# A helical minibinder against a Bacteroidales dihydrolipoamide acyltransferase

Our target is a dihydrolipoamide acyltransferase from Bacteroidales, or possibly one domain of it. The site is a surface of strands and neighbouring loops, with a short stretch of helix at its edge.

Here is the target: MNINDISVKKYTVADKDSAVNLGSGGLNVFGTPALVAKMEQTALEMVRPDLDANSDTVGIEINVKHVKATAIGKTVTVEAKIVNIDGRKICFEITATDEAGDVIGTAYHERFVVDKQRFMSKLQ

And here is the starting minibinder, 63 residues long: QRSLERAIRQFERRARRYAEMIREMEEGDWTEAEKARVRERIREEMRRARRELRRYRRKAAAQ

A model of the two together, with the target as the first chain:
Amino acid sequence: MNINDISVKKYTVADKDSAVNLGSGGLNVFGTPALVAKMEQTALEMVRPDLDANSDTVGIEINVKHVKATAIGKTVTVEAKIVNIDGRKICFEITATDEAGDVIGTAYHERFVVDKQRFMSKLQ
Amino acid sequence: QRSLERAIRQFERRARRYAEMIREMEEGDWTEAEKARVRERIREEMRRARRELRRYRRKAAAQ
Repeated sequence: MNINDISVKKYTVADKDSAVNLGSGGLNVFGTPALVAKMEQTALEMVRPDLDANSDTVGIEINVKHVKATAIGKTVTVEAKIVNIDGRKICFEITATDEAGDVIGTAYHERFVVDKQRFMSKLQ
Repeated sequence: QRSLERAIRQFERRARRYAEMIREMEEGDWTEAEKARVRERIREEMRRARRELRRYRRKAAAQ
């Protein structure tokens, strides 16, 4: 993985992704928590193939702006770009766009590379 | 020089990765408008990567 690498993924906004069903709002639109989850998923899946089998990443920061509503049943395209790598920390700029190509949200996101077994053992 | 060799390997890996990403998009449920936007985005990033590689080549040639 390298600085300036990008990954682009497409998601359909399902009923389970609505603000009503997530409990984050009263309108039947794409919920901000679901947007955040798809942004994280795009970043996570982008870097996972470059990690050894014992490692994964955990999200440690996400700063999101959700600036345009999206109807249930529409699609969203998410681009993650690696903007920095600092040891085990990977930093991303993430942009989500709708079917018209309009930006619906942006985020700055950080993920940290961990050994899976060691990470889980510390929770006990 | 070793820095040029690393830059070449980085460029080649990126090109292969984006070719795979395009291939997956072509097989998936993407509209032609979405495909066009993604291809343009990749072309932009590949232009940046080529400029970076040219800088390394010029530096190596000056030595």

Every structure and binding effect we discuss is a model's prediction, not an experimental finding.

The binder meets the site with two helices and the loop between them. Each design is made from the best one so far, which I call the incumbent, and is compared with it.

## The first helix and the start of the second

We begin with Arg17Glu. Carrying it, the binder is predicted to bind worse than the incumbent. On the first helix, Arg17 hydrogen-bonds to the backbone of target Ile6. Glutamate loses that bond and sits near the target's Asp5 and Asp50, where like charges probably repel. We keep the starting sequence.

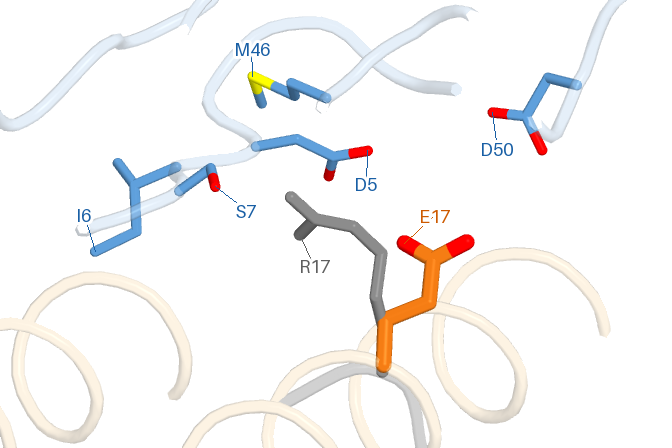
Arg17Glu near target Asp5, Ile6 and Asp50, with the old side chain gray, the new one orange and target residues blue. These views use one predicted model apiece and draw its polar contacts as dashes; the description keeps to bonds found in a majority of the models.

With Glu34Gln, the predicted affinity rises, and this design becomes the incumbent. Early in the second helix, Glu34 forms a salt bridge with target Lys10 and a hydrogen bond with target Thr75. Glutamine keeps the hydrogen bond and rests against target Thr77, while binder Asp29 takes over the salt bridge. A neutral amide may simply suit these threonines better. Farther away, binder Arg17 now reaches the target's Asp50 and Met46 backbone, and binder Glu45 lets go of target Lys81.

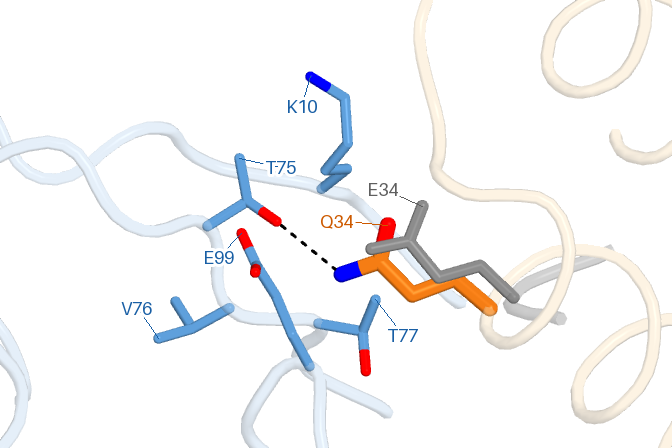
Glu34Gln among target Lys10, Thr75 and Thr77.

## Along both helices

Next come Arg6Glu, Gln10Ser, Asp29Asn and Arg48Phe together; binding drops sharply in the model. Binder positions 6 and 48 have no lasting contact before or after. Ser10 keeps a hydrogen bond to target Asn2 but loses the packing, and Asn29 trades the salt bridge with target Lys10 for a backbone hydrogen bond. Binder Arg41 and Ile42 also slip off target Ile6. Small losses may be adding up, but we cannot single out a replacement.

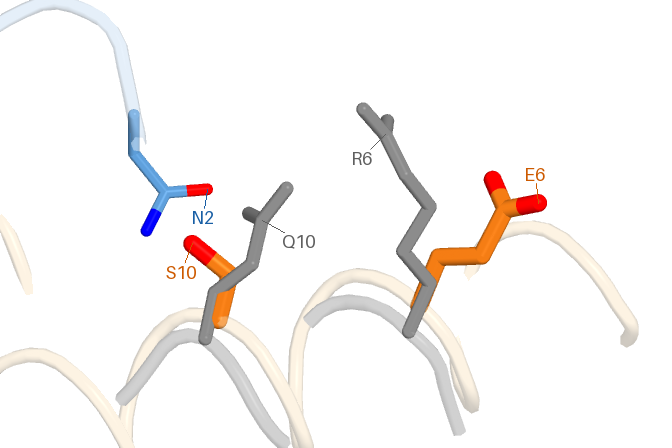
Gln10Ser and Arg6Glu, with target Asn2.

Carrying Arg17Val, Ala33Leu, Arg37Glu and Arg41Lys, the binder is expected to bind far worse than the incumbent. The model cannot place it reliably, so we can only ask what is removed. Ala33 has no stable partner, but binder Arg17 pairs with target Asp50, Arg37 bonds to the backbone of target Glu99, and Arg41 pairs with target Glu79. Changing all three arginines plausibly disturbs too many polar contacts at once.

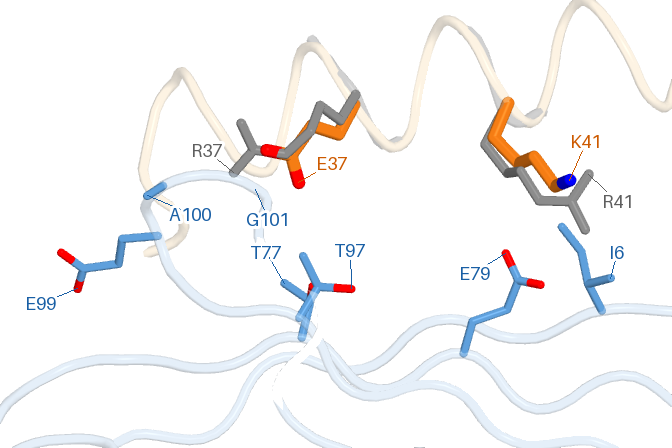
Arg41Lys and Arg37Glu overlaid on the incumbent's pose, near target Glu79, Glu99 and Gly101.

## The binder's amino terminus and first helix

With Gln1Asn, the computed affinity stays about where it was. Neither amide makes a lasting contact from this end of the binder, which fits the result, although binder Gln10 loses its hydrogen bond to target Asn2. The incumbent stays.

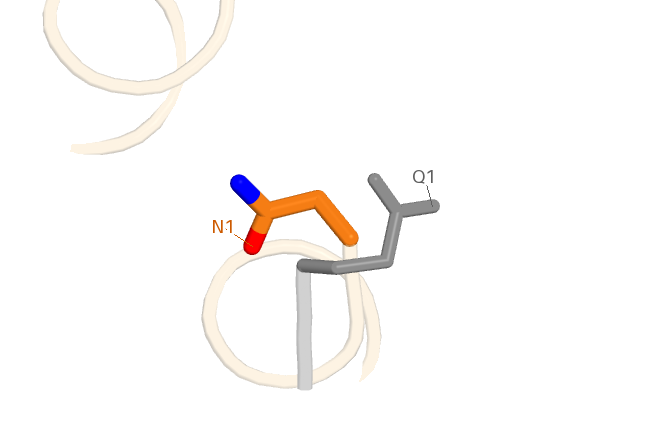
Gln1Asn, with no target residue close enough to draw.

Now we try Tyr18Phe; modelled binding drops steeply. Both rings lie against target Ile6, but only tyrosine has the hydroxyl that hydrogen-bonds to that residue's backbone. A few contacts elsewhere also go, and a new salt bridge from binder Glu24 to target Lys9 does not compensate. I infer that the hydroxyl helps fix the first helix against the strand.

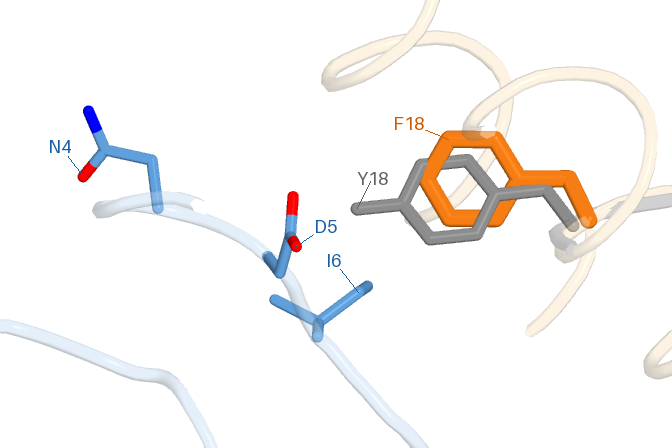
Tyr18Phe beside target Asn4, Asp5 and Ile6.

## The first helix and the connecting loop

Carrying Gln10His, Arg13Ala, Tyr18Val and Asp29Gln, the binder is predicted to bind far worse, and no dependable bound arrangement emerges. The replacements remove the tyrosine that holds target Ile6, along with the charges that pair binder Arg13 with target Asp50 and binder Asp29 with target Lys10. The previous design makes the tyrosine a suspect, though its share here is unknown.

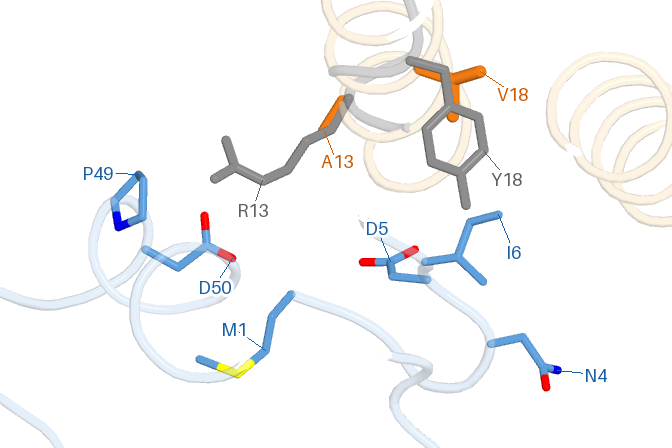
Tyr18Val and Arg13Ala overlaid on the incumbent's pose, near target Ile6, Pro49 and Asp50.

With Arg17Lys, Met21Asp, Asp29His and Arg41Ala, the expected affinity falls a long way, and again the binder's position is uncertain. In the incumbent, Met21 lies on target Ser7 and Val8, a spot where a short, charged aspartate may be uncomfortable. The design also removes the acidic partner of target Lys10 and the basic partner of target Glu79. Any of these could contribute.

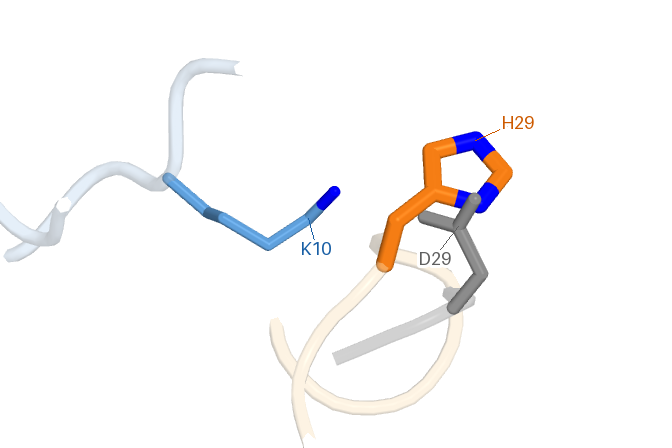
Asp29His overlaid on the incumbent's pose, beside target Lys10.

We try Gln10Asn alone; binding holds steady, according to the model. The shorter amide still touches target Asn2 but no longer hydrogen-bonds to it, which suggests that this bond is worth little. The incumbent is unchanged.

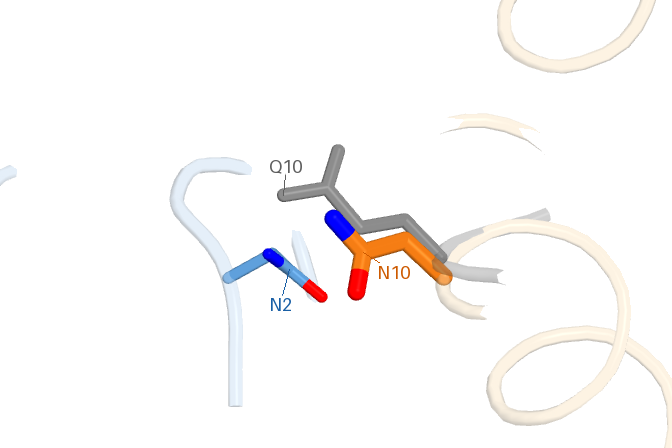
Gln10Asn beside target Asn2.

Carrying Trp30His, the binder is computed to bind far worse than the incumbent. From the connecting loop, Trp30 spreads across the target's Val8, Lys9, Lys10 and Thr77. With histidine, the model finds no convincing placement. The smaller, more polar ring probably cannot cover the surface offered by the valine, the threonine and the hydrocarbon stems of the lysines.

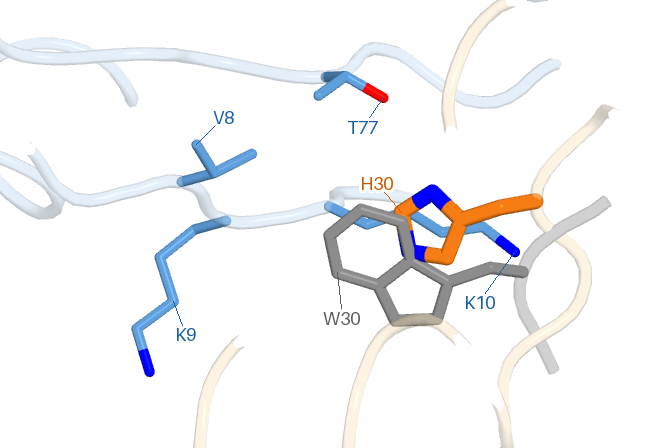
Trp30His with target Val8, Lys9, Lys10 and Thr77.

## Polar side chains on the two helices

With Gln1Asn, Gln10Asn, Gln34Glu and Arg37Phe, the predicted affinity falls sharply. The first two make little difference on their own. Glu34 returns to target Lys10, giving up target Thr75 and Thr77 and undoing our earlier gain. Phe37 has no lasting contact, whereas arginine bonds to the backbone of target Glu99 and touches target Gly101. The two second-helix replacements are the likelier causes, but we cannot divide the loss between them.

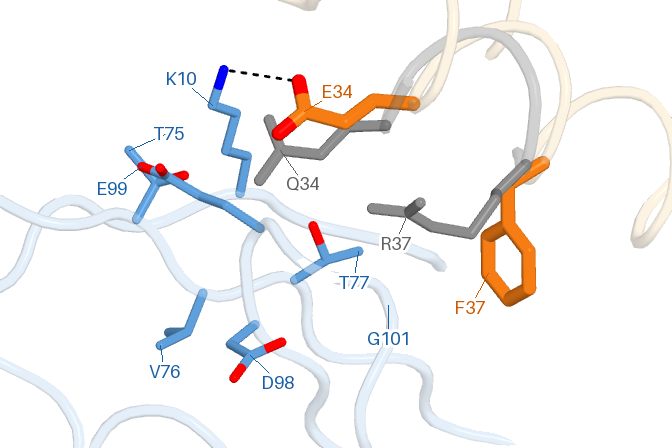
Gln34Glu and Arg37Phe near target Lys10, Thr75, Thr77, Glu99 and Gly101.

We try Arg17Glu again, now on the incumbent carrying Gln34; modelled binding drops heavily. Here arginine has a salt bridge to target Asp50 and a hydrogen bond to the backbone of target Met46. Glutamate can supply neither and finds no stable partner.

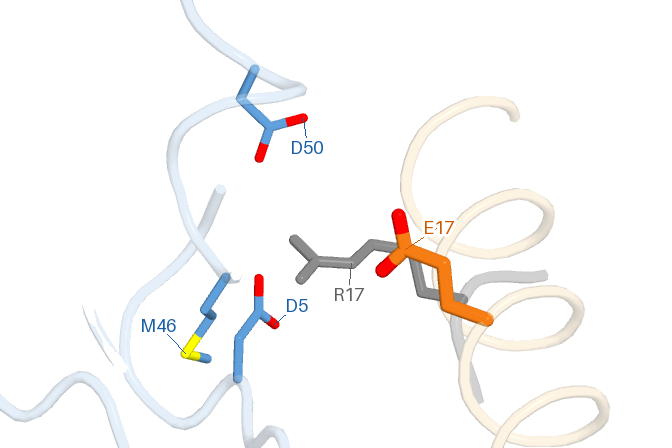
Arg17Glu near target Asp5, Met46 and Asp50.

Carrying Arg17Leu, the binder is also predicted to bind far worse. Leucine loses the same two contacts, and binder Arg37 comes away from target Glu99 and Gly101. Leucine is uncharged, so repulsion alone cannot explain this position. The acidic patch seems to reward a long, positive hydrogen-bond donor, and Arg17 stays.

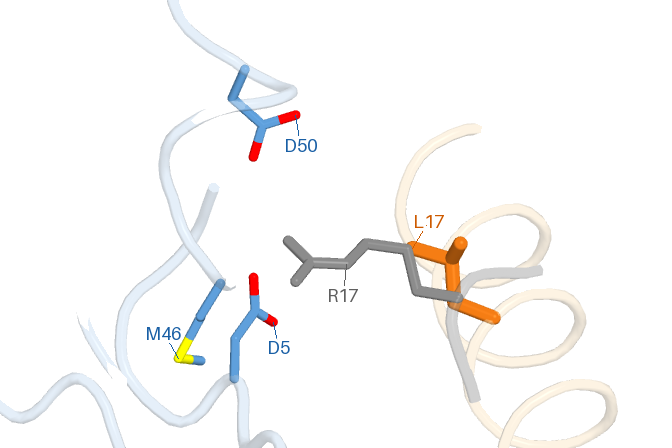
Arg17Leu near target Asp5, Met46 and Asp50.

## The second helix against the strands

With Arg41Asn, the computed affinity falls a long way. Binder Arg41 leans on target Ile6 and forms a salt bridge with target Glu79, despite the positive target Lys81 nearby. Asparagine still touches and hydrogen-bonds to Glu79, but loses the charge pairing and the Ile6 contact, and several first-helix contacts go too. Arginine's reach and charge apparently outweigh any repulsion from the lysine.

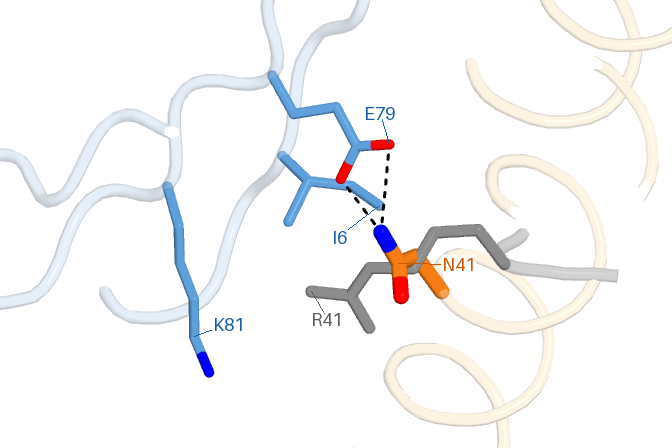
Arg41Asn among target Ile6, Glu79 and Lys81.

Then we try Arg41Tyr; predicted binding drops steeply, and the model settles on no trustworthy arrangement. Tyrosine offers bulk, but its rigid, neutral ring cannot form a salt bridge with target Glu79. Size alone seems insufficient, so we keep Arg41.

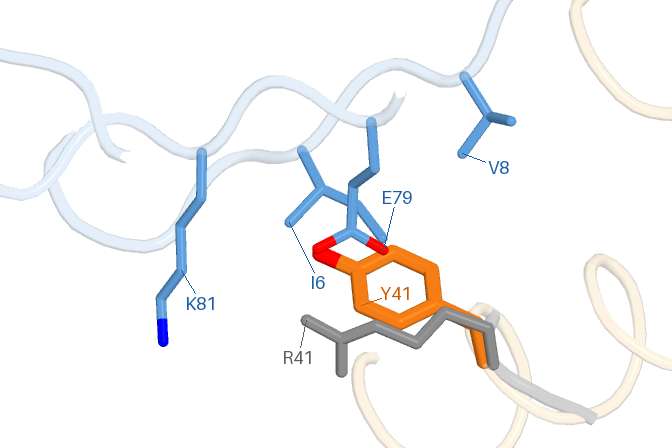
Arg41Tyr overlaid on the incumbent's pose, near target Ile6, Val8, Glu79 and Lys81.

Carrying Gln10Asn, Ala33Pro, Glu45Ala and Arg48His, the binder is predicted to bind better than the incumbent, and all four go forward. Pro33 now rests on target Ala100 and His48 on target Asn4, both from positions that lacked a stable contact. Ala45 keeps touching target Ile6, and Asn10 hydrogen-bonds to target Asn2. Binder Tyr18 gains a bond to target Asp5, although binder Arg14 and Arg17 lose bonds to the target backbone and Met21 leaves target Val8.

Proline often suits the first turn of a helix, and alanine avoids putting a charge beside an isoleucine. Both are plausible contributions, but the gain belongs to the set.

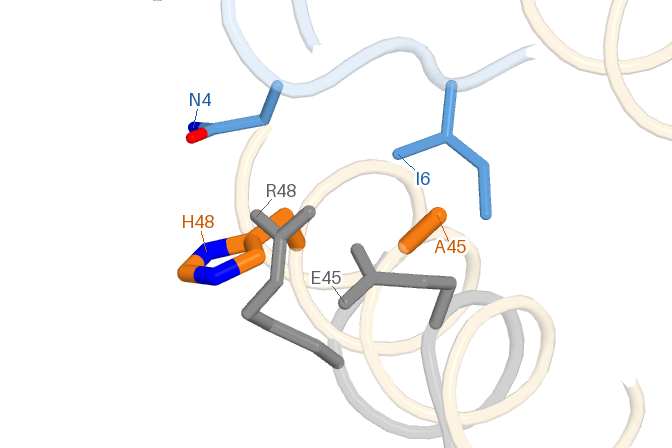
Glu45Ala and Arg48His beside target Asn4 and Ile6.

With Ile42Val, the modelled affinity rises, and this design becomes the incumbent. Either side chain only grazes target Ile6, so the direct contact does not explain the gain. Binder Met21 does regain its contact with target Val8, perhaps because the smaller valine lets the helices settle differently.

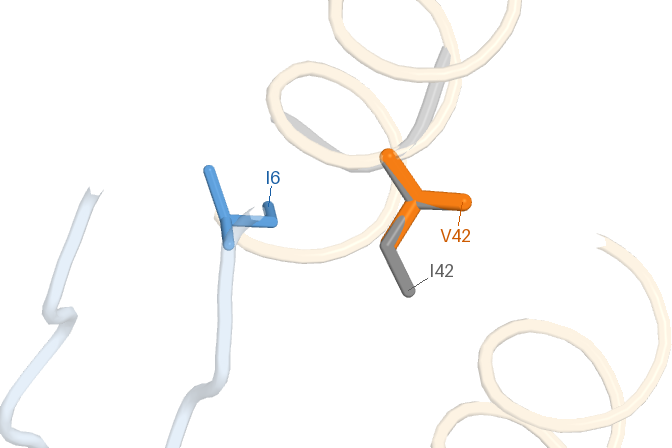
Ile42Val beside target Ile6.

## The interface as a whole

That design is the best overall, and it is predicted to bind far better than the start, with a confidently modelled interface. It carries Gln10Asn, Ala33Pro, Glu34Gln, Ile42Val, Glu45Ala and Arg48His.

Here is its sequence: QRSLERAIRNFERRARRYAEMIREMEEGDWTEPQKARVRERVREAMRHARRELRRYRRKAAAQ

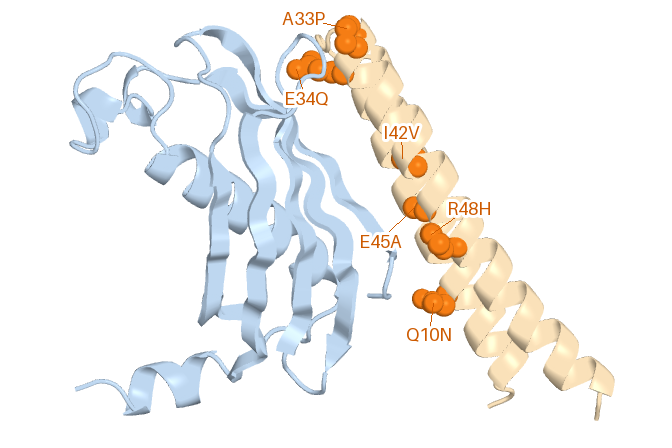
The whole final complex, with the target pale blue, the binder pale orange and side chains that differ from the start as orange spheres.

So what does this target want? The predictions favor two aromatic anchors on the binder: tyrosine at 18, with its hydroxyl on the backbone of target Ile6, and tryptophan at 30, covering target Val8, Lys10 and Thr77. They also favor arginines at binder positions 17 and 41, reaching target Asp50 and Glu79 respectively.

Around those anchors, they prefer neutral glutamine to glutamate at 34, beside the target's threonines, and valine to isoleucine at 42. The binder's Pro33, Ala45 and His48 are supported only as a group with Asn10, and its Met21 and Arg37 make contacts whose value is never tested alone. Positions 1 and 10 accept either amide.

As for what to avoid, the predictions argue against removing the hydroxyl at 18, shrinking the ring at 30, putting an acidic or hydrophobic side chain at 17, and giving up the positive charge at 41.